User: The target is acyl carrier protein from Eubacteriales.
Target sequence: MDRNEILNKLREIFSDKLKIVSNPEMVNESTNLSTDYNIDSMKVISLIVELEELFGISIDSEDITIETLTEVGKLITFIENGK
Starting antibody Fv: VH: QVQLVESGGGLVQPGGSLRLSCAASGFTSRASALSWVRQAPGKGLEWVSAIFELTDPTYYADSVKGRFTISRDNSKNTLYLQMNSLRAEDTAVYYCARSRIARRRGAAFDVWGQGTLVTVSS VL: QSALTQPASVSGSPGQSITISCTGTSSDVRGLDYVSWYQQHPGKAPKLMIYGDSNRPSGVSNRFSGSKSGNTASLTISGLQAGDEADYYCSSPANNFLEVVFGTGTKVEIK

This is the structural model for those sequences.
Amino acid sequence: MDRNEILNKLREIFSDKLKIVSNPEMVNESTNLSTDYNIDSMKVISLIVELEELFGISIDSEDITIETLTEVGKLITFIENGK
Amino acid sequence: QVQLVESGGGLVQPGGSLRLSCAASGFTSRASALSWVRQAPGKGLEWVSAIFELTDPTYYADSVKGRFTISRDNSKNTLYLQMNSLRAEDTAVYYCARSRIARRRGAAFDVWGQGTLVTVSS
Amino acid sequence: QSALTQPASVSGSPGQSITISCTGTSSDVRGLDYVSWYQQHPGKAPKLMIYGDSNRPSGVSNRFSGSKSGNTASLTISGLQAGDEADYYCSSPANNFLEVVFGTGTKVEIK
Repeated sequence: MDRNEILNKLREIFSDKLKIVSNPEMVNESTNLSTDYNIDSMKVISLIVELEELFGISIDSEDITIETLTEVGKLITFIENGK
Repeated sequence: QVQLVESGGGLVQPGGSLRLSCAASGFTSRASALSWVRQAPGKGLEWVSAIFELTDPTYYADSVKGRFTISRDNSKNTLYLQMNSLRAEDTAVYYCARSRIARRRGAAFDVWGQGTLVTVSS
Repeated sequence: QSALTQPASVSGSPGQSITISCTGTSSDVRGLDYVSWYQQHPGKAPKLMIYGDSNRPSGVSNRFSGSKSGNTASLTISGLQAGDEADYYCSSPANNFLEVVFGTGTKVEIK
């Protein structure tokens, strides 16, 4: 799965599932969900659940950080490397 | 292996305060939560409060909001529950419990402490 | 919020199968999801038996199985043994996956 496909799926999660983004096309790799969209801790937890459901990845690694989950470019890289 | 050990329970009068501690060891996942779950004598389980490891915000059952404060000292791997304005209905065994979100666990508590008894009585 | 509804007790004979139901309230817009089941012997902490509706943790006997249909989850214990006599609780998380609603509890008796 290439980065653009991952980005488009993330846009759907942020808009449709989490409802933190009203215009998903404005989301790009430089987007920060914390500063740009004020994602709260409930939505971070929901994001973890949605990422597992959609991408089949496990978000229980000791290396996961809040920055990885909220910085879209880092999140795409994490998904792209998906184990 | 994660282990949880509670302490700080005891007898306290209504309106009093008590602080529970939960010593945690063996943490391996950052996508986890620590919770307090209580059980009144002869009654069922009731979730009380939780804190998520990756974020600061805390959550409380309506029955304890404004009276109880959950906190964590990461340098000591210790979870606390500060209980103020205690009432008779707060009498229970208080458990510390760990949940993991990933792999469809939701908030399933896969590790429990032994519990500590809090009795609120005049 | 409101506790999930479970029968107060269920009984069975050694070697038989029993099923414990767990029902969400009709006010739950999301329905029952991510159901867990716990076994609790007297004086002991609960033990996780089932998570995510139907998954068994490592070390839990395959005699325990979980299922869900609509707003009702079920725990089935096959091949009943004396050690299965305990209280059983279901649970489901709230939207934030930190708040948890427990069931009312079911006492399993071996007769």

Advisor: All structures and outcomes here are computational, coming from predictions rather than assays.

User: I number each chain sequentially, with H: and L: marking the heavy and light chains and no prefix for the target. H:T55 touches S41, L:N96 touches M42, and L:F97 lies against I45 and V49. Would H:T55L/L:N96V/L:F97L be preferred over the starting design?

Advisor: No, the starting design is predicted to bind better and remains the incumbent. The variant has no reliable placement on the target, so contacts can't explain the loss.

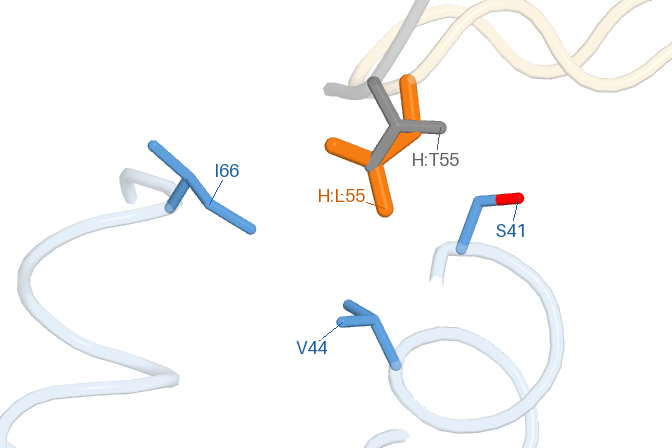
H:T55L near S41, V44 and I66, with old side chains gray, new ones orange and target residues blue. Only one of the repeated predictions is pictured each time, with dashes for its possible hydrogen bonds; some don't hold up in repeat predictions, and the text doesn't count them.

User: H:F52 rests on I45 and I48, and H:I101 on I45. Tag H:F52K/H:I101L as better, worse or a tie.

Advisor: Worse, as predicted, and the binding mode becomes uncertain. Lysine probably suits two greasy isoleucines poorly, though the leucine may contribute.

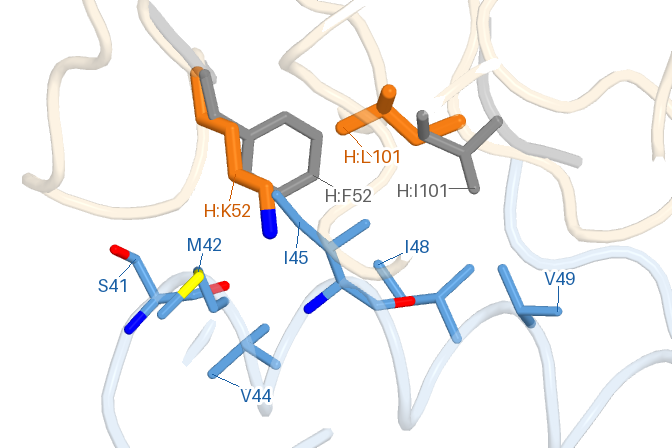
H:F52K/H:I101L near I45, I48 and V49, overlaid on the earlier pose.

User: Say we make H:F52D/H:R103K/L:F97I. The phenylalanines cover I45, I48 and V49, while H:R103 has a salt bridge to D60 and a backbone hydrogen bond to E52. Gain, loss or no real change?

Advisor: A predicted loss, with no dependable pose. Both aromatic rings leave the hydrophobic patch and one gives way to a charge, which may be costly.

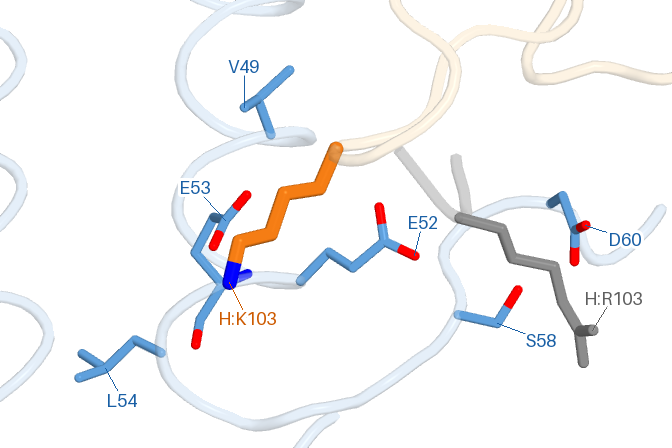
H:R103K near E52, E53 and D60, overlaid on the earlier pose.

User: H:P57 touches S41 and H:Y59 touches M42. Would you keep H:P57V/H:Y59L or drop it?

Advisor: Keep it; predicted binding improves, making it the incumbent. H:V57 reaches both S41 and M42, while H:L59 has no lasting contact. H:R103 gains E53, though H:R104 loses its salt bridge there, H:A102 leaves D60 and L:F97 leaves I45. Valine may fit methionine's nonpolar side chain well, but neither change is tested alone.

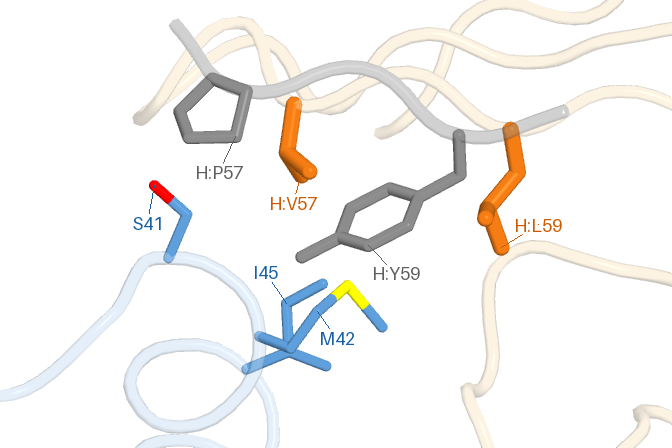
H:P57V/H:Y59L beside S41, M42 and I45.

User: H:A31 sits against I59, and H:I101 grazes I45, I48 and V49. How is binding affected by H:A31R/H:I101E?

Advisor: Very negatively, in the prediction. No trustworthy pose emerges. Both changes bring charges to hydrophobic neighbors, where shedding water is probably expensive.

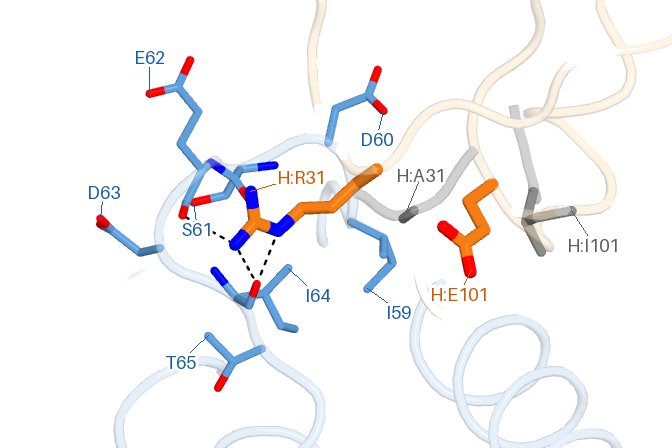
H:A31R/H:I101E, with the target stretch from I59 to T65.

User: H:F52 contacts I45 and I48, and L:F97 now contacts V49. Would H:F52V/L:F97W beat the incumbent?

Advisor: No, the incumbent's predicted binding is better. Both new residues settle on I45, giving up I48 and V49. H:V57 also gains I45, L:L98 loses it, and H:A102 meets E52. Covering the whole patch may matter more than crowding one residue.

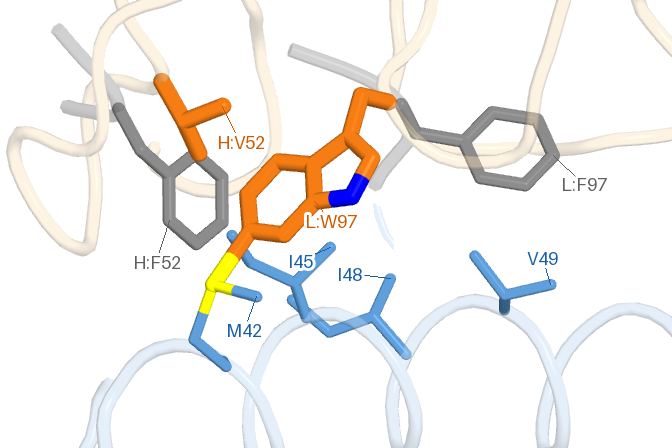
H:F52V/L:F97W around I45, I48 and V49.

User: H:R30 now forms a salt bridge with D63, and H:A31 touches I59. Is H:R30K/H:A31V better, worse or a tie?

Advisor: Better by prediction, so it becomes the incumbent. H:K30 holds no steady contact, but H:V31 nestles against I48 and I64, and H:I101 meets I45 more fully. Extra nonpolar burial plausibly outweighs losing the salt bridge, the H:S29 hydrogen bond to D60's backbone and the H:R103 contact with E53.

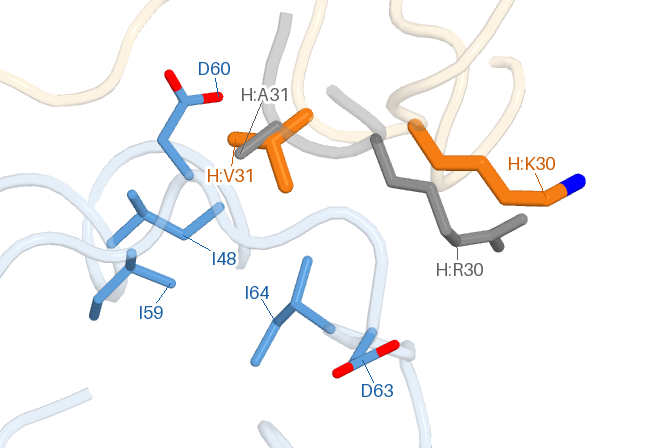
H:R30K/H:A31V near I48, I59, D63 and I64.

User: H:V31 lies on I48 and I64, H:L54 on T65 and I66, and H:T55 on S41 and V44. Is H:V31N/H:L54E/H:T55Q a gain, a loss or neither?

Advisor: A large predicted loss, leaving the pose unresolved. The likely problem is presenting polar or charged groups to a mostly hydrophobic surface.

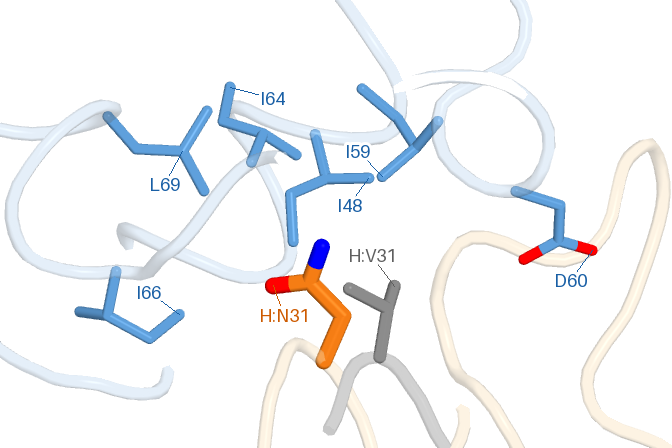
H:V31N near I48, I59 and I64.

User: H:T55 meets S41 and V44, and L:F97 meets V49. Keep or drop H:T55N/L:F97R?

Advisor: Drop it; modelled binding suffers. H:N55 hydrogen-bonds to S41's backbone and touches I45, and L:R97 pairs with E53. Other contacts appear, including H:L54 with I45, but H:V31 loses I48. The polar links apparently don't repay the nonpolar contacts surrendered at V44, I48 and V49.

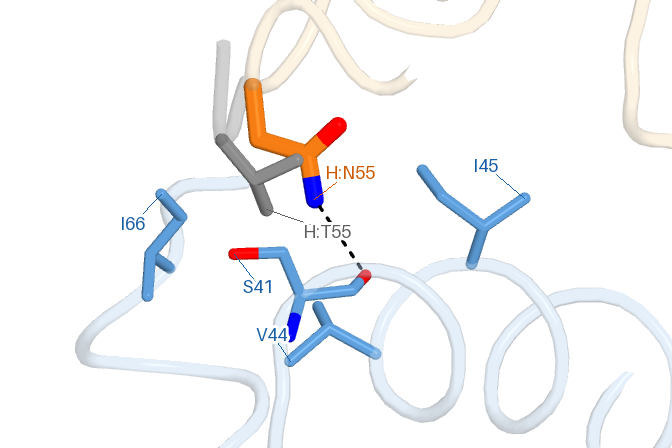
H:T55N near S41, V44 and I45.

User: H:A102 touches I59 and D60, while H:E53 and H:G106 have no stable target contacts. What does H:E53V/H:A102S/H:G106A do to binding?

Advisor: Predicted binding improves greatly, and this is the new incumbent. H:S102 only brushes V49 and E52, and the other two still lack steady contacts. Elsewhere, H:S29 hydrogen-bonds to D60, H:T55 reaches I66, and H:V31 trades I48 for D60. These contacts hardly explain so large a gain. Removing a negative charge near an acidic target may help, as may stiffening a loop by replacing glycine.

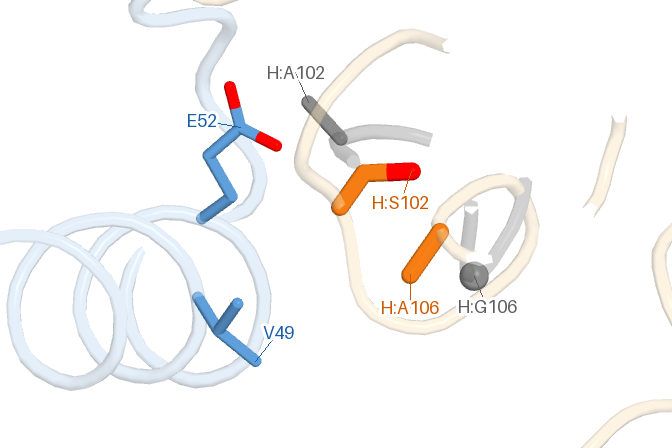
H:A102S/H:G106A near V49 and E52, with the old binder overlaid on the new pose.

User: H:F52 covers I45 and I48, and H:R103 now lies along V49 and E53. Would H:F52N/H:R103K be preferred?

Advisor: No, the incumbent is expected to bind far better. The variant can't be placed reliably. Lysine preserves the charge, so I suspect the lost phenyl ring, though arginine's shape could also matter.

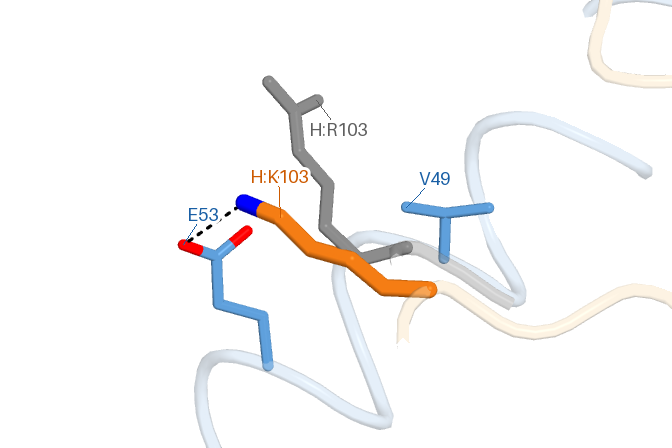
H:R103K beside V49 and E53.

User: H:S29 hydrogen-bonds to D60, H:F52 sits on I45 and I48, and H:L54 on T65 and I66. Better, worse or tied for H:S29D/H:F52Y/H:L54G?

Advisor: Far worse in the prediction, with no settled binding mode. Aspartate could repel D60, glycine removes leucine's nonpolar surface, and tyrosine may bury a hydroxyl. Their effects can't be separated.

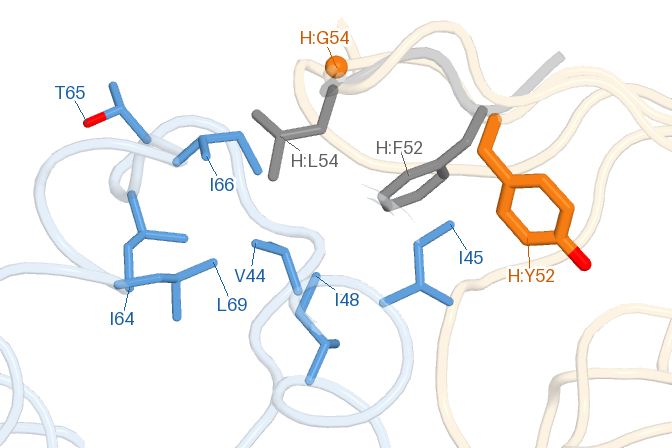
H:F52Y/H:L54G near I45, I48, T65 and I66.

User: H:R100 forms salt bridges with E52 and D60 and a hydrogen bond to S58. L:N96 touches M42, and H:F52 touches I45 and I48. Gain, loss or no change with H:F52W/H:R100H/L:N96H?

Advisor: A heavy predicted loss, and the pose is uncertain. Histidine is shorter than arginine and mostly neutral, so it probably can't bridge both acids. Tryptophan may also fit poorly.

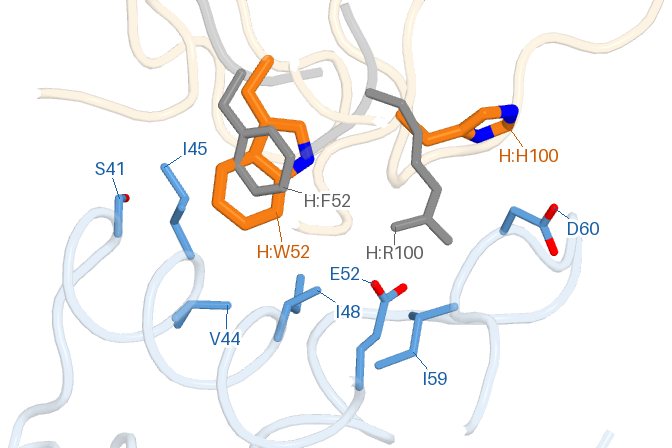
H:F52W/H:R100H near I45, I48, E52 and D60.

User: H:V31 contacts I59 and D60, and H:T55 contacts V44 and I66. Would you keep H:V31K/H:T55W?

Advisor: Drop it; predicted binding falls sharply. H:K31 pairs with E52, and H:W55 spreads across V44, I45, I48, T65, I66 and L69. The binder shifts, adding contacts at I45 and M42 but separating H:S29 from D60, H:F52 from I48 and H:R100 from E52. The larger side chains seem to displace existing anchors.

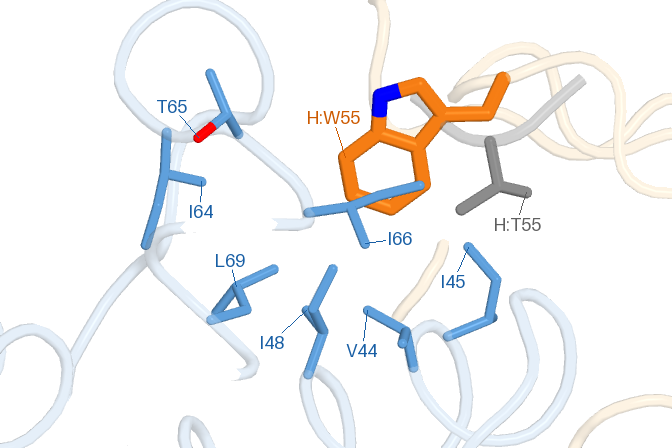
H:T55W among V44, I45, I48, I66 and L69.

User: H:F27 just skims E62, and H:V31 rests on I59 and D60. How does H:F27M/H:V31F affect binding?

Advisor: It is predicted to weaken greatly. H:M27 has no persistent contact, while H:F31 retains I59 and D60 and adds I48 and I64. The contacts don't explain this; the ring may crowd the site, or H:F27 may support its loop's shape.

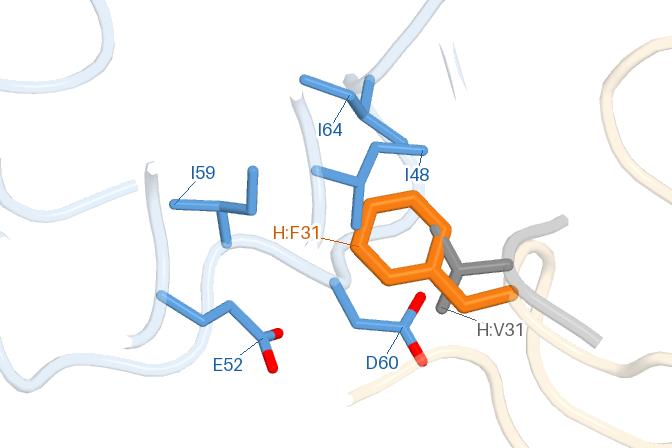
H:V31F near I48, I59, D60 and I64.

User: H:L54 touches T65 and I66, H:R100 engages E52, S58 and D60, and H:I101 touches I45. Would H:L54M/H:R100E/H:I101P be preferred?

Advisor: No, the incumbent's computed binding is much better. H:M54 reaches I64, I66 and L69, and H:P101 retains I45, but H:E100 puts a negative charge beside D60. H:S29 loses its hydrogen bond and H:T55 loses I66. Exchanging salt bridges for repulsion is the likeliest cause.

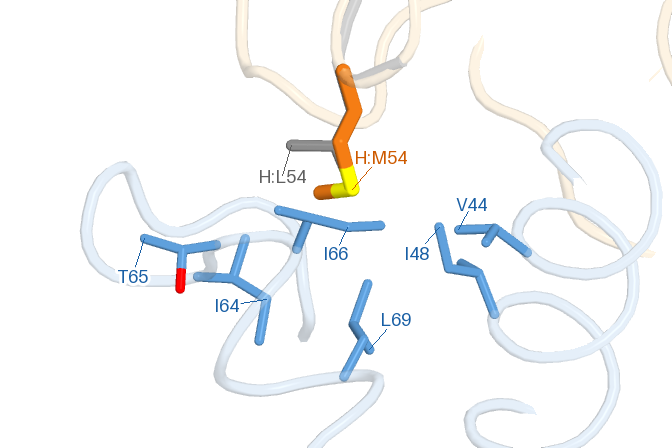
H:L54M near I64, I66 and L69.

User: Which design is best overall?

Advisor: The one carrying H:R30K/H:A31V/H:E53V/H:P57V/H:Y59L/H:A102S/H:G106A. It is predicted to bind far better than the start, with a confidently modelled interface.
Final sequence: VH: QVQLVESGGGLVQPGGSLRLSCAASGFTSKVSALSWVRQAPGKGLEWVSAIFVLTDVTLYADSVKGRFTISRDNSKNTLYLQMNSLRAEDTAVYYCARSRISRRRAAAFDVWGQGTLVTVSS VL: QSALTQPASVSGSPGQSITISCTGTSSDVRGLDYVSWYQQHPGKAPKLMIYGDSNRPSGVSNRFSGSKSGNTASLTISGLQAGDEADYYCSSPANNFLEVVFGTGTKVEIK

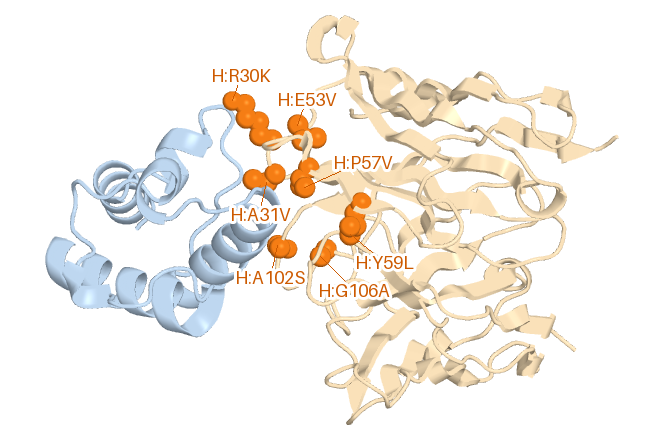
The final complex, with the target pale blue, the binder pale orange and changed side chains as orange spheres.

User: What does this target want from a binder?

Advisor: The predictions favor well-fitted nonpolar side chains over its hydrophobic patch: H:F52 on I45 and I48, H:I101 on I45, L:F97 on V49, L:L98 on M42 and I45, and H:L54 on T65 and I66. Compact residues suit the edges, with H:V31 at I59, H:T55 at V44 and I66, and H:V57 at S41 and M42.

On the acidic side, they favor H:R100 bridging E52 and D60, H:S29 hydrogen-bonding to D60, and H:R103 along V49 and E53. H:K30 also reaches I64's backbone in the final model.

They disfavor charges on the hydrophobic patch, acids near D60, bulky residues at H:31 or H:55, and replacing H:F52, since every variant that does so fares worse. Because the changes all come in combinations, these preferences are inferences, and extra contacts alone don't ensure better predicted binding.